The target is MsrB, a bacterial peptide methionine sulfoxide reductase that repairs oxidized methionine in proteins. The site spans a short helical stretch, several strands and neighboring loops, with aromatic and charged residues side by side. The binder is a nanobody, numbered sequentially along its chain.

Target sequence: MKGKDKIIRTEQEWKNILTPEQYTILREKGTERPFTGKYDLFFEPGTYVCAGCGHELFISDSKFNSGCGWPAFDAPVEKSAIEYKKDKGFGMMRVEILCSNCGGHLGHVFNDGPTETGERYCVNSASLNFKEEETKE

Starting nanobody: QVKLEESGGGLVQAGGSLRLSCAASGRTFLISIMGWFRQTPGKERELVAAIEIFGGSTHYADSVKGRFTISRDNAKSTVYLQMNSLKPEDTAVYYCAAEDGYDNDKYWGPGTQVTVSS

Predicted starting complex, target first:
Amino acid sequence: MKGKDKIIRTEQEWKNILTPEQYTILREKGTERPFTGKYDLFFEPGTYVCAGCGHELFISDSKFNSGCGWPAFDAPVEKSAIEYKKDKGFGMMRVEILCSNCGGHLGHVFNDGPTETGERYCVNSASLNFKEEETKE
Amino acid sequence: QVKLEESGGGLVQAGGSLRLSCAASGRTFLISIMGWFRQTPGKERELVAAIEIFGGSTHYADSVKGRFTISRDNAKSTVYLQMNSLKPEDTAVYYCAAEDGYDNDKYWGPGTQVTVSS
């Protein structure tokens, strides 16, 4: 039942590792203010990893400018990197997205994406860290 | 916890307009959806309009589509309901509501009366 390979931490341990903003987003499922996140209008080549555990989630090739105020991706690096939870509120169906490795809240996915995937993964910048693509020597 | 407070209700003649406001305070970063419900005596509350804070998607009851507009000011943790072309059947107590993304708790304001006279 318990898996040492999964990231299992107490909430106090998470508070020691994460900034207050990261904790609020990843662990308390908060939402950063629109148009304030550092990755909203950021399009450098590289990989986006979970800020809580470092699990690879998205690559820059999937990132697009949605105009919604949050970073947007049309696909994850692979579907298994993301955990999907259906959520219904006030007559609307939504799908929450979480890091499959640590359970950190990332945001939501919508079916209104502009590319061939038809999907828009709308993600809090505070849930992500960016790893720049390594330059050839 | 989250607290909600409505304002902007009142008496208006048919065909007129009102704008409701709902300010949220407390742990507002947990709110994922806000919306408006209305209730007349002897009936259950019915959803009027809702807005998803993160994605910006909106939802309206069929009876108000084209006449009511929900909008948000996330910096102020406030949503608005612009009610145009009001009809006597829009008369009700309007309640602001919010849903917490953490455990799906719902929070309600105390309500504001809207009365539309012929």
């Amino acid at each position: 039942m318990k898996g040492k390979d999964k990231i299992i931490r107490t909430e106090q341990e998470w508070k020691n590792i994460l900034t207050p903003e990261q904790y609020t987003i990843l662990r308390e499922k908060g939402t950063e203010r629109p148009f304030t996140g550092k990755y909203d209008l950021f399009f450098e080549p590289g990989t986006y990893v979970c800020a809580g555990c470092g699990h690879e989630l998205f690559i820059s090739d999937s990132k697009f400018n949605s105009g919604c105020g949050w970073p947007a991706f049309d696909a994850p690096v692979e579907k298994s990197a993301i955990e999907y939870k259906k959520d219904k509120g006030f007559g609307m169906m939504r799908v929450e997205i979480l890091c499959s490795n640590c359970g950190g809240h990332l945001g939501h996915v919508f079916n209104d994406g502009p590319t061939e995937t038809g999907e828009r993964y709308c993600v809090n910048s505070a849930s992500l860290n960016f790893k720049e693509e390594e330059t050839k020597e | 916890q989250v607290k909600l407070e409505e304002s902007g209700g009142g008496l208006v003649q048919a065909g007129g307009s009102l704008r409701l406001s709902c300010a949220a305070s407390g742990r507002t970063f947990l709110i994922s959806i806000m919306g408006w419900f209305r209730q007349t005596p002897g009936k259950e509350r019915e959803l009027v309009a809702a807005i998803e804070i993160f994605g910006g998607s909106t939802h309206y009851a069929d009876s108000v589509k084209g006449r009511f507009t929900i909008s948000r000011d996330n910096a102020k943790s406030t949503v608005y309901l612009q009610m145009n072309s009001l009809k006597p059947e829009d008369t009700a107590v309007y309640y602001c509501a919010a849903e917490d993304g953490y455990d799906n708790d719902k929070y309600w304001g105390p309500g504001t009366q809207v009365t539309v006279s012929s």

Every structure and effect here comes from a computed prediction of the interface, not a measurement. Replacements are always in the binder, and each mutant is compared with the parent, the best design so far.

## Mutant 1: Ile33Glu

Ile33Glu is predicted to be a looser binder than the parent. Ile33, in CDR1, rests against target Gly89, Phe90, Met92 and Arg94. The mutant cannot be placed reliably, so its contacts are unknown, but a charge plausibly suits this largely nonpolar patch poorly.

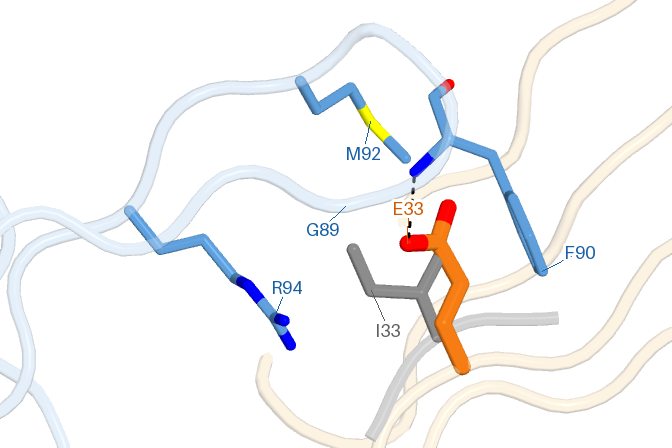
Ile33Glu near target Gly89, Phe90, Met92 and Arg94, with the old side chain gray, the new one orange and target residues blue. These views use one predicted model apiece and draw its polar contacts as dashes; a bond that most other predictions lack is treated as absent in the text.

## Mutant 2: Phe29Asn

According to the prediction, Phe29Asn makes the binder better at holding the target. This CDR1 position keeps its backbone hydrogen bond to target Thr31 but stops leaning on target Thr24, which now hydrogen-bonds to binder Arg27. Removing the ring may make room for that bond. Asn29 is carried forward.

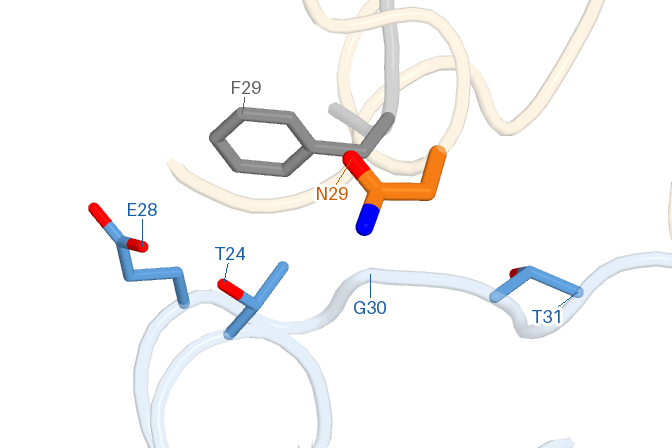
Phe29Asn with target Thr24, Glu28, Gly30 and Thr31.

## Mutant 3: Leu30Ile and Ser32Arg

With Leu30Ile and Ser32Arg, predicted affinity sinks far below the parent's. In CDR1, Leu30 only grazes the target, while Ser32 hydrogen-bonds to target Arg94 through both backbone and side chain. No trustworthy pose emerges for the mutant. A bulky cation beside Arg94 is a reasonable suspect, though the replacements cannot be separated.

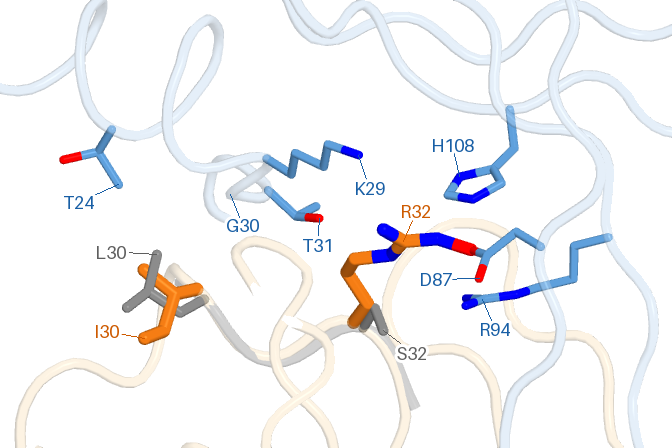
Leu30Ile and Ser32Arg near target Gly30, Thr31 and Arg94.

## Mutant 4: Ser32Thr

Ser32Thr is expected to give a poorer binder than the parent. Threonine keeps the side-chain hydrogen bond to target Arg94, but the backbone one disappears. Even one extra methyl group seems to be too much here.

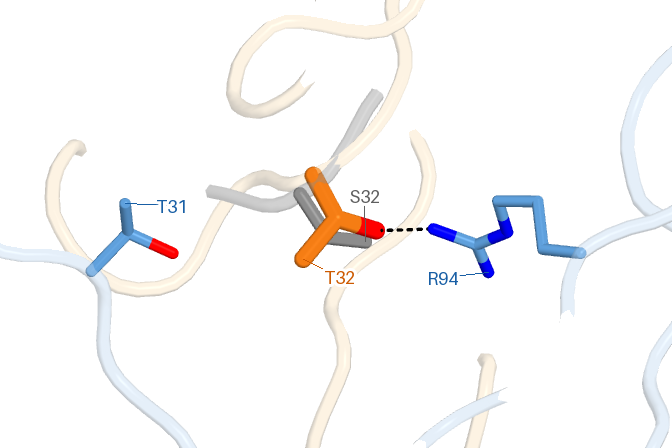
Ser32Thr with target Thr31 and Arg94.

## Mutant 5: Phe54Met

Given Phe54Met, the nanobody is predicted to bind much better. This CDR2 residue stays against target Thr31, Trp70, Gly107 and Cys122, while giving up Phe110, Val123 and Asn124. Lost contacts don't explain a gain, but flexible methionine may fit more comfortably than a rigid ring. Met54 joins the parent.

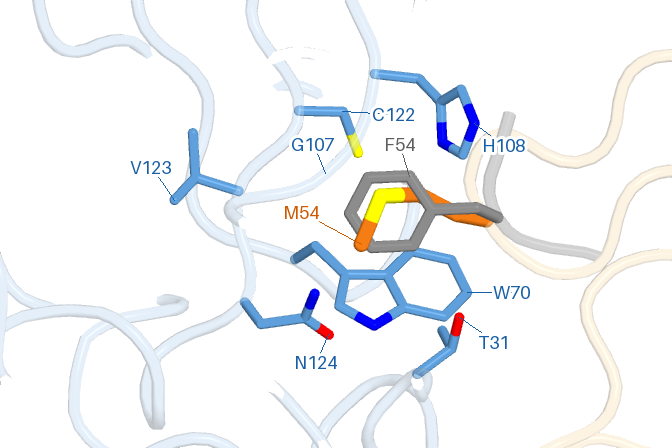
Phe54Met among target Thr31, Trp70, Gly107 and Cys122.

## Mutant 6: Ser32Arg, Gly55Ile and Ser57Asp

Ser32Arg, Gly55Ile and Ser57Asp together give a mutant expected to bind far more loosely than the parent. Arg32 forms a salt bridge with target Asp87, but trades serine's hydrogen bond to target Arg94 for a close approach of like charges. In CDR2, Ile55 settles against target Phe110 and Asp57 stays peripheral. Repulsion at position 32 could outweigh the new contacts, although it isn't tested alone.

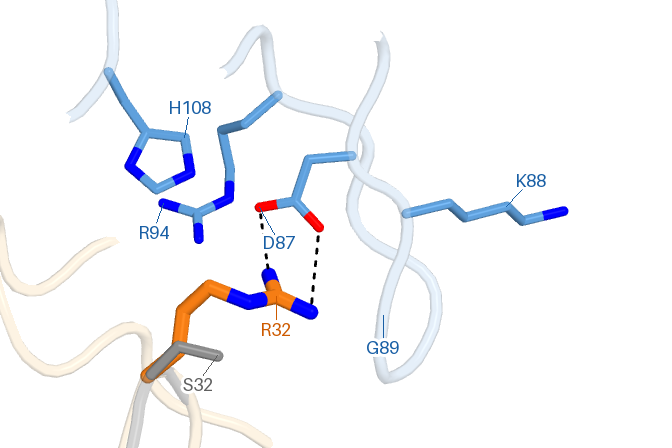
Ser32Arg near target Asp87, Arg94 and His108.

## Mutant 7: Ala98Ile

The prediction has Ala98Ile holding the target about as well as the parent does. Either side chain at this CDR3 position merely brushes target Phe90, so the added bulk apparently finds nothing to grip. Ala98 stays.

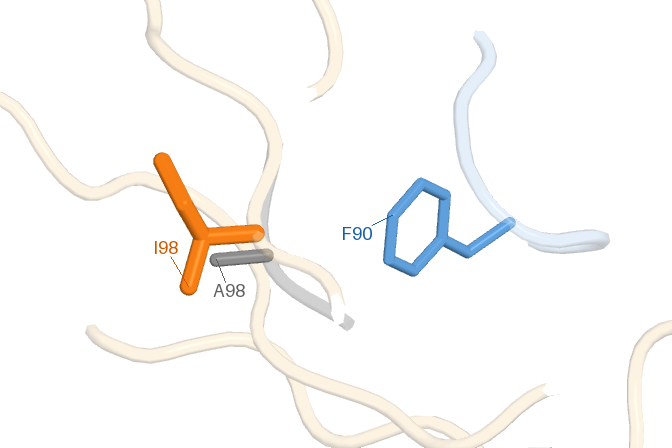
Ala98Ile beside target Phe90.

## Mutant 8: Ile51Thr and Gly55Gln

The computed affinity of the Ile51Thr, Gly55Gln mutant rises above the parent's. Position 51 remains marginal to target Met92. Where Gly55 offered little, glutamine lies against target Phe110 and hydrogen-bonds to Asp112, and binder Ile53 now meets target Trp70. Glutamine's reach and polar tip suit an aromatic ring with an acid nearby, though Thr51 may contribute too. Both are kept.

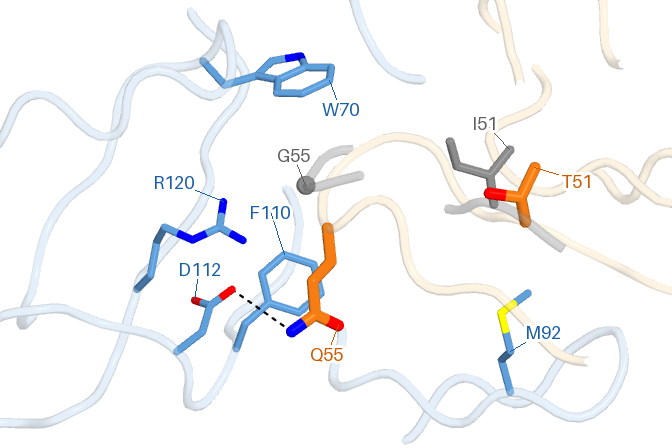
Ile51Thr and Gly55Gln with target Trp70, Met92, Phe110 and Asp112.

## Mutant 9: Ala98Tyr, Glu99Tyr and Tyr102Leu

Ala98Tyr, Glu99Tyr and Tyr102Leu, all in CDR3, leave modelled binding on par with the parent. Tyr98 still hardly reaches target Phe90. Tyr99 keeps glutamate's contact with that ring, touches target Gly89, and hydrogen-bonds to target Asp87 and the Lys88 backbone. Leu102 adds target Lys29 to its Glu28 contact, while binder Leu30 loses Glu28. The richer interface brings no clear benefit, and the parent stands.

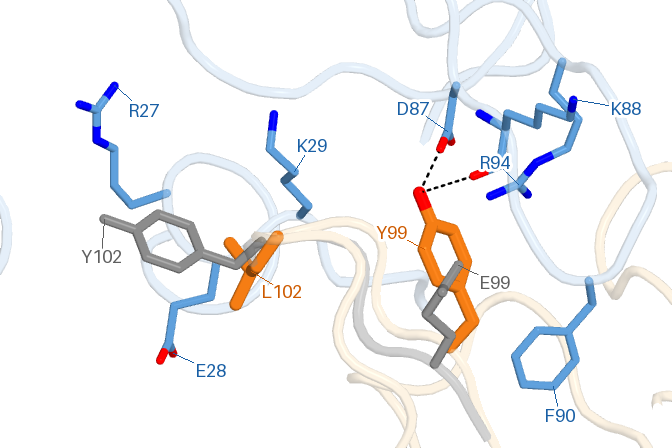
Glu99Tyr and Tyr102Leu with target Glu28, Lys29, Asp87, Lys88 and Phe90.

## Mutant 10: Ile31Phe, Met34Tyr and Tyr102Gln

If the binder receives Ile31Phe, Met34Tyr and Tyr102Gln, it is predicted to bind better. Direct changes are modest: Phe31 begins to skim target Thr31, position 34 stays at the fringe of target Phe90, and Gln102 keeps the contact with target Glu28.

Elsewhere, binder Ser32 gains contact with target Thr31 and binder Met54 makes a backbone hydrogen bond to target Arg120, while Leu30 and Met54 let go of target Glu28 and Gly107, respectively. The loops may be seating better, but no single replacement can be credited. All three go forward.

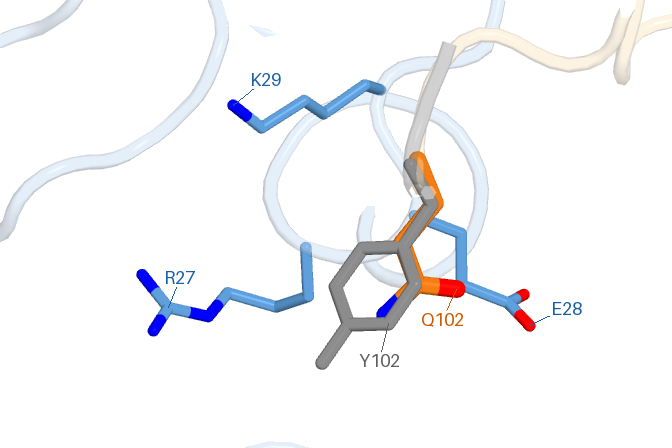
Tyr102Gln near target Arg27, Glu28 and Lys29.

## Mutant 11: Arg27Ser, Ala97Asp and Ala98Val

Arg27Ser with Ala97Asp and Ala98Val is expected to be much looser than the parent. Ser27 loses arginine's salt bridge to target Glu28 and hydrogen bond to Thr24. CDR1 shifts, with the backbone bond to target Thr31 passing from Asn29 to Leu30. Asp97 puts a charge against target Phe90, while Val98 stays marginal. The lost salt bridge and the acid beside the ring are both plausible costs.

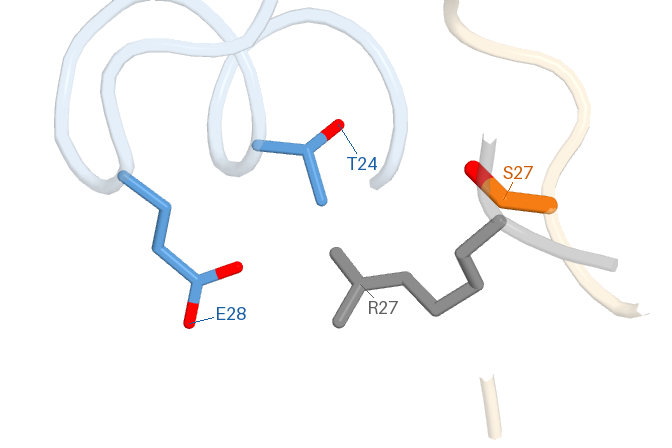
Arg27Ser with target Thr24 and Glu28.

## Mutant 12: Asn29Ser, Tyr34Met and Met54Phe

By the prediction, Asn29Ser, Tyr34Met and Met54Phe make the binder far worse at holding the target. Ser29 preserves the backbone bond to target Thr31, and position 34 remains peripheral. Phe54 adds target His108 but loses the backbone bond to Arg120, and binder Ser32 and Glu52 lose contact with target Thr31 and Phe110, respectively. This agrees with the earlier preference for Met54, though the other replacements may matter.

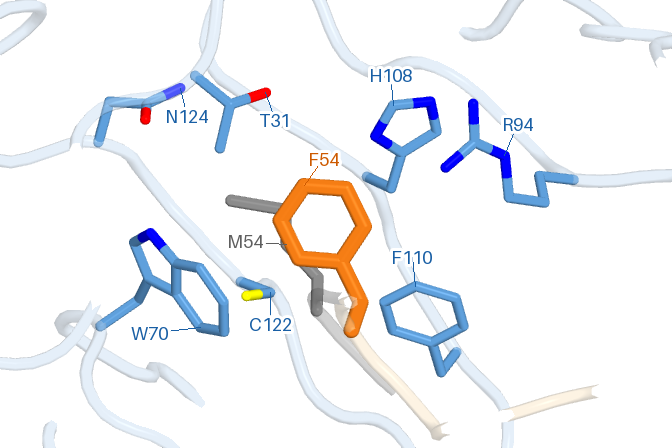
Met54Phe among target Thr31, Trp70, His108, Phe110 and Cys122.

## Mutant 13: Ile53Leu, Gly101Asp and Lys106Asn

With Ile53Leu, Gly101Asp and Lys106Asn, computed affinity falls below the parent's. Leu53 keeps target Trp70 and adds Pro34, and Asn106 touches target Phe90 as lysine did. Asp101, replacing a barely engaged CDR3 glycine, lands near target Asp87 and Glu96. Repulsion among these acids is a likely contributor.

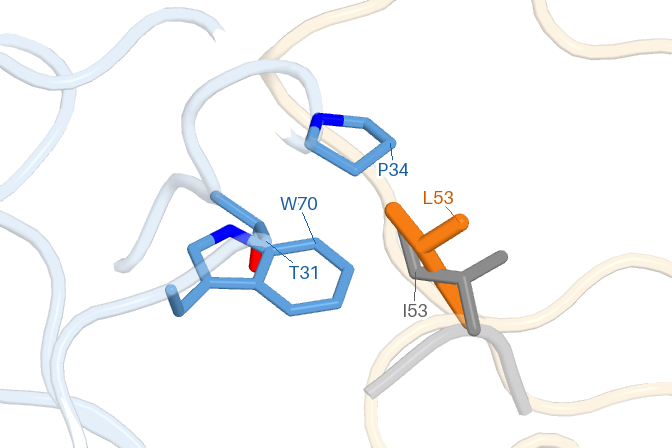
Ile53Leu with target Thr31, Pro34 and Trp70.

## Mutant 14: Tyr34Phe

Tyr34Phe is predicted to be on a level with the parent. Both rings only graze target Phe90, so the hydroxyl appears dispensable. Tyr34 is retained.

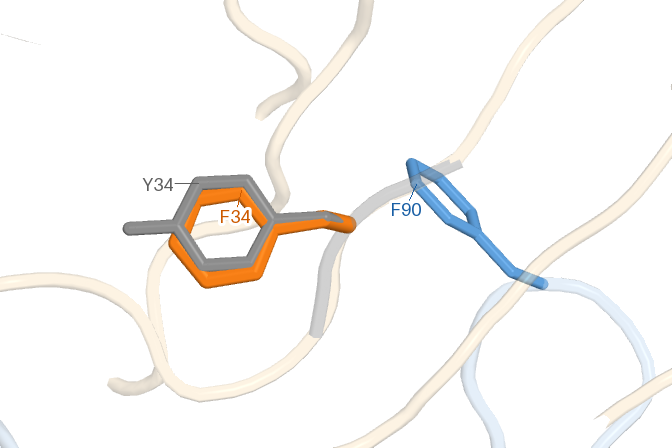
Tyr34Phe beside target Phe90.

## Mutant 15: Leu30Thr, Ser32Ile and Gly101Ser

Given Leu30Thr, Ser32Ile and Gly101Ser, the nanobody is expected to bind much worse. Thr30 moves against target Gly30, and Ser101 hydrogen-bonds to the target Lys29 backbone. Ile32 touches target Arg94 but loses serine's hydrogen bond to it and the Thr31 contact. Binder Arg27 and Met54 also lose their bonds to target Thr24 and Arg120. Crowding at position 32 would fit the other mutants there.

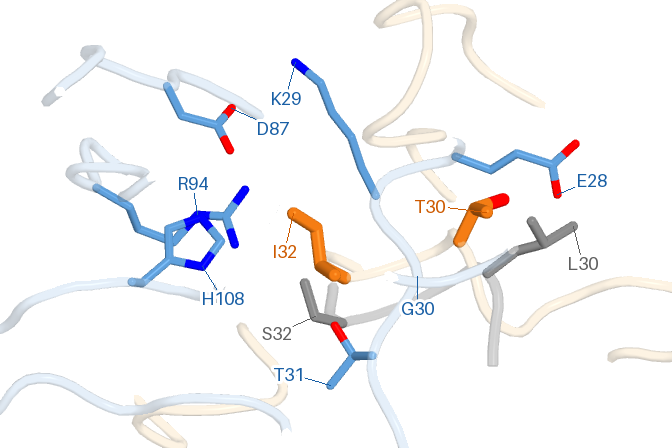
Leu30Thr and Ser32Ile near target Gly30, Thr31 and Arg94.

## What the predictions favor

The best design is mutant 10, carrying Phe29Asn, Ile31Phe, Met34Tyr, Ile51Thr, Phe54Met, Gly55Gln and Tyr102Gln. Its interface is confidently modelled, and it is predicted to bind far better than the starting nanobody.

Final sequence: QVKLEESGGGLVQAGGSLRLSCAASGRTNLFSIYGWFRQTPGKERELVAATEIMQGSTHYADSVKGRFTISRDNAKSTVYLQMNSLKPEDTAVYYCAAEDGQDNDKYWGPGTQVTVSS

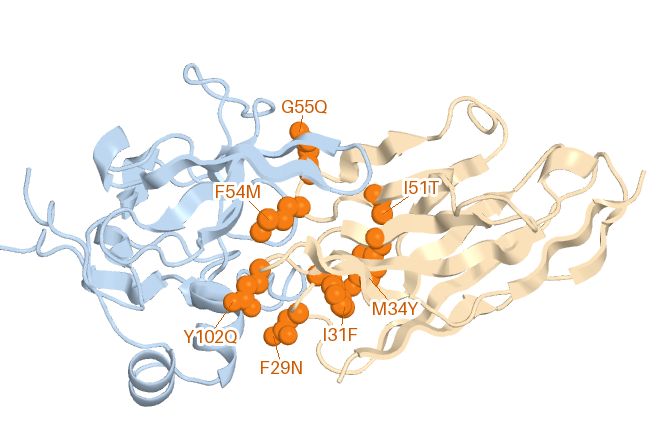
The final complex, with the target pale blue, the binder pale orange and side chains that differ from the start as orange spheres.

The predictions favor a largely nonpolar cradle for target Phe90, built from binder Ile33, Ala50, Ala97 and framework Phe37 and Leu47, with Glu99 and Lys106 also touching the ring. They prefer flexible Met54 to phenylalanine against target Trp70 and Cys122, and small, polar Asn29 to phenylalanine near target Thr24.

The target's charges find matching binder partners: Ser32 and Glu52 for Arg94, Arg27 for Glu28, and Gln55 for Asp112, although only Ser32 is tested alone.

Avoid anything larger than serine at binder position 32 and glutamate at 33, and, on weaker evidence, acids at 97 or 101. Extra bulk at 98 appears to buy nothing, and added contacts alone do not reliably improve predicted binding.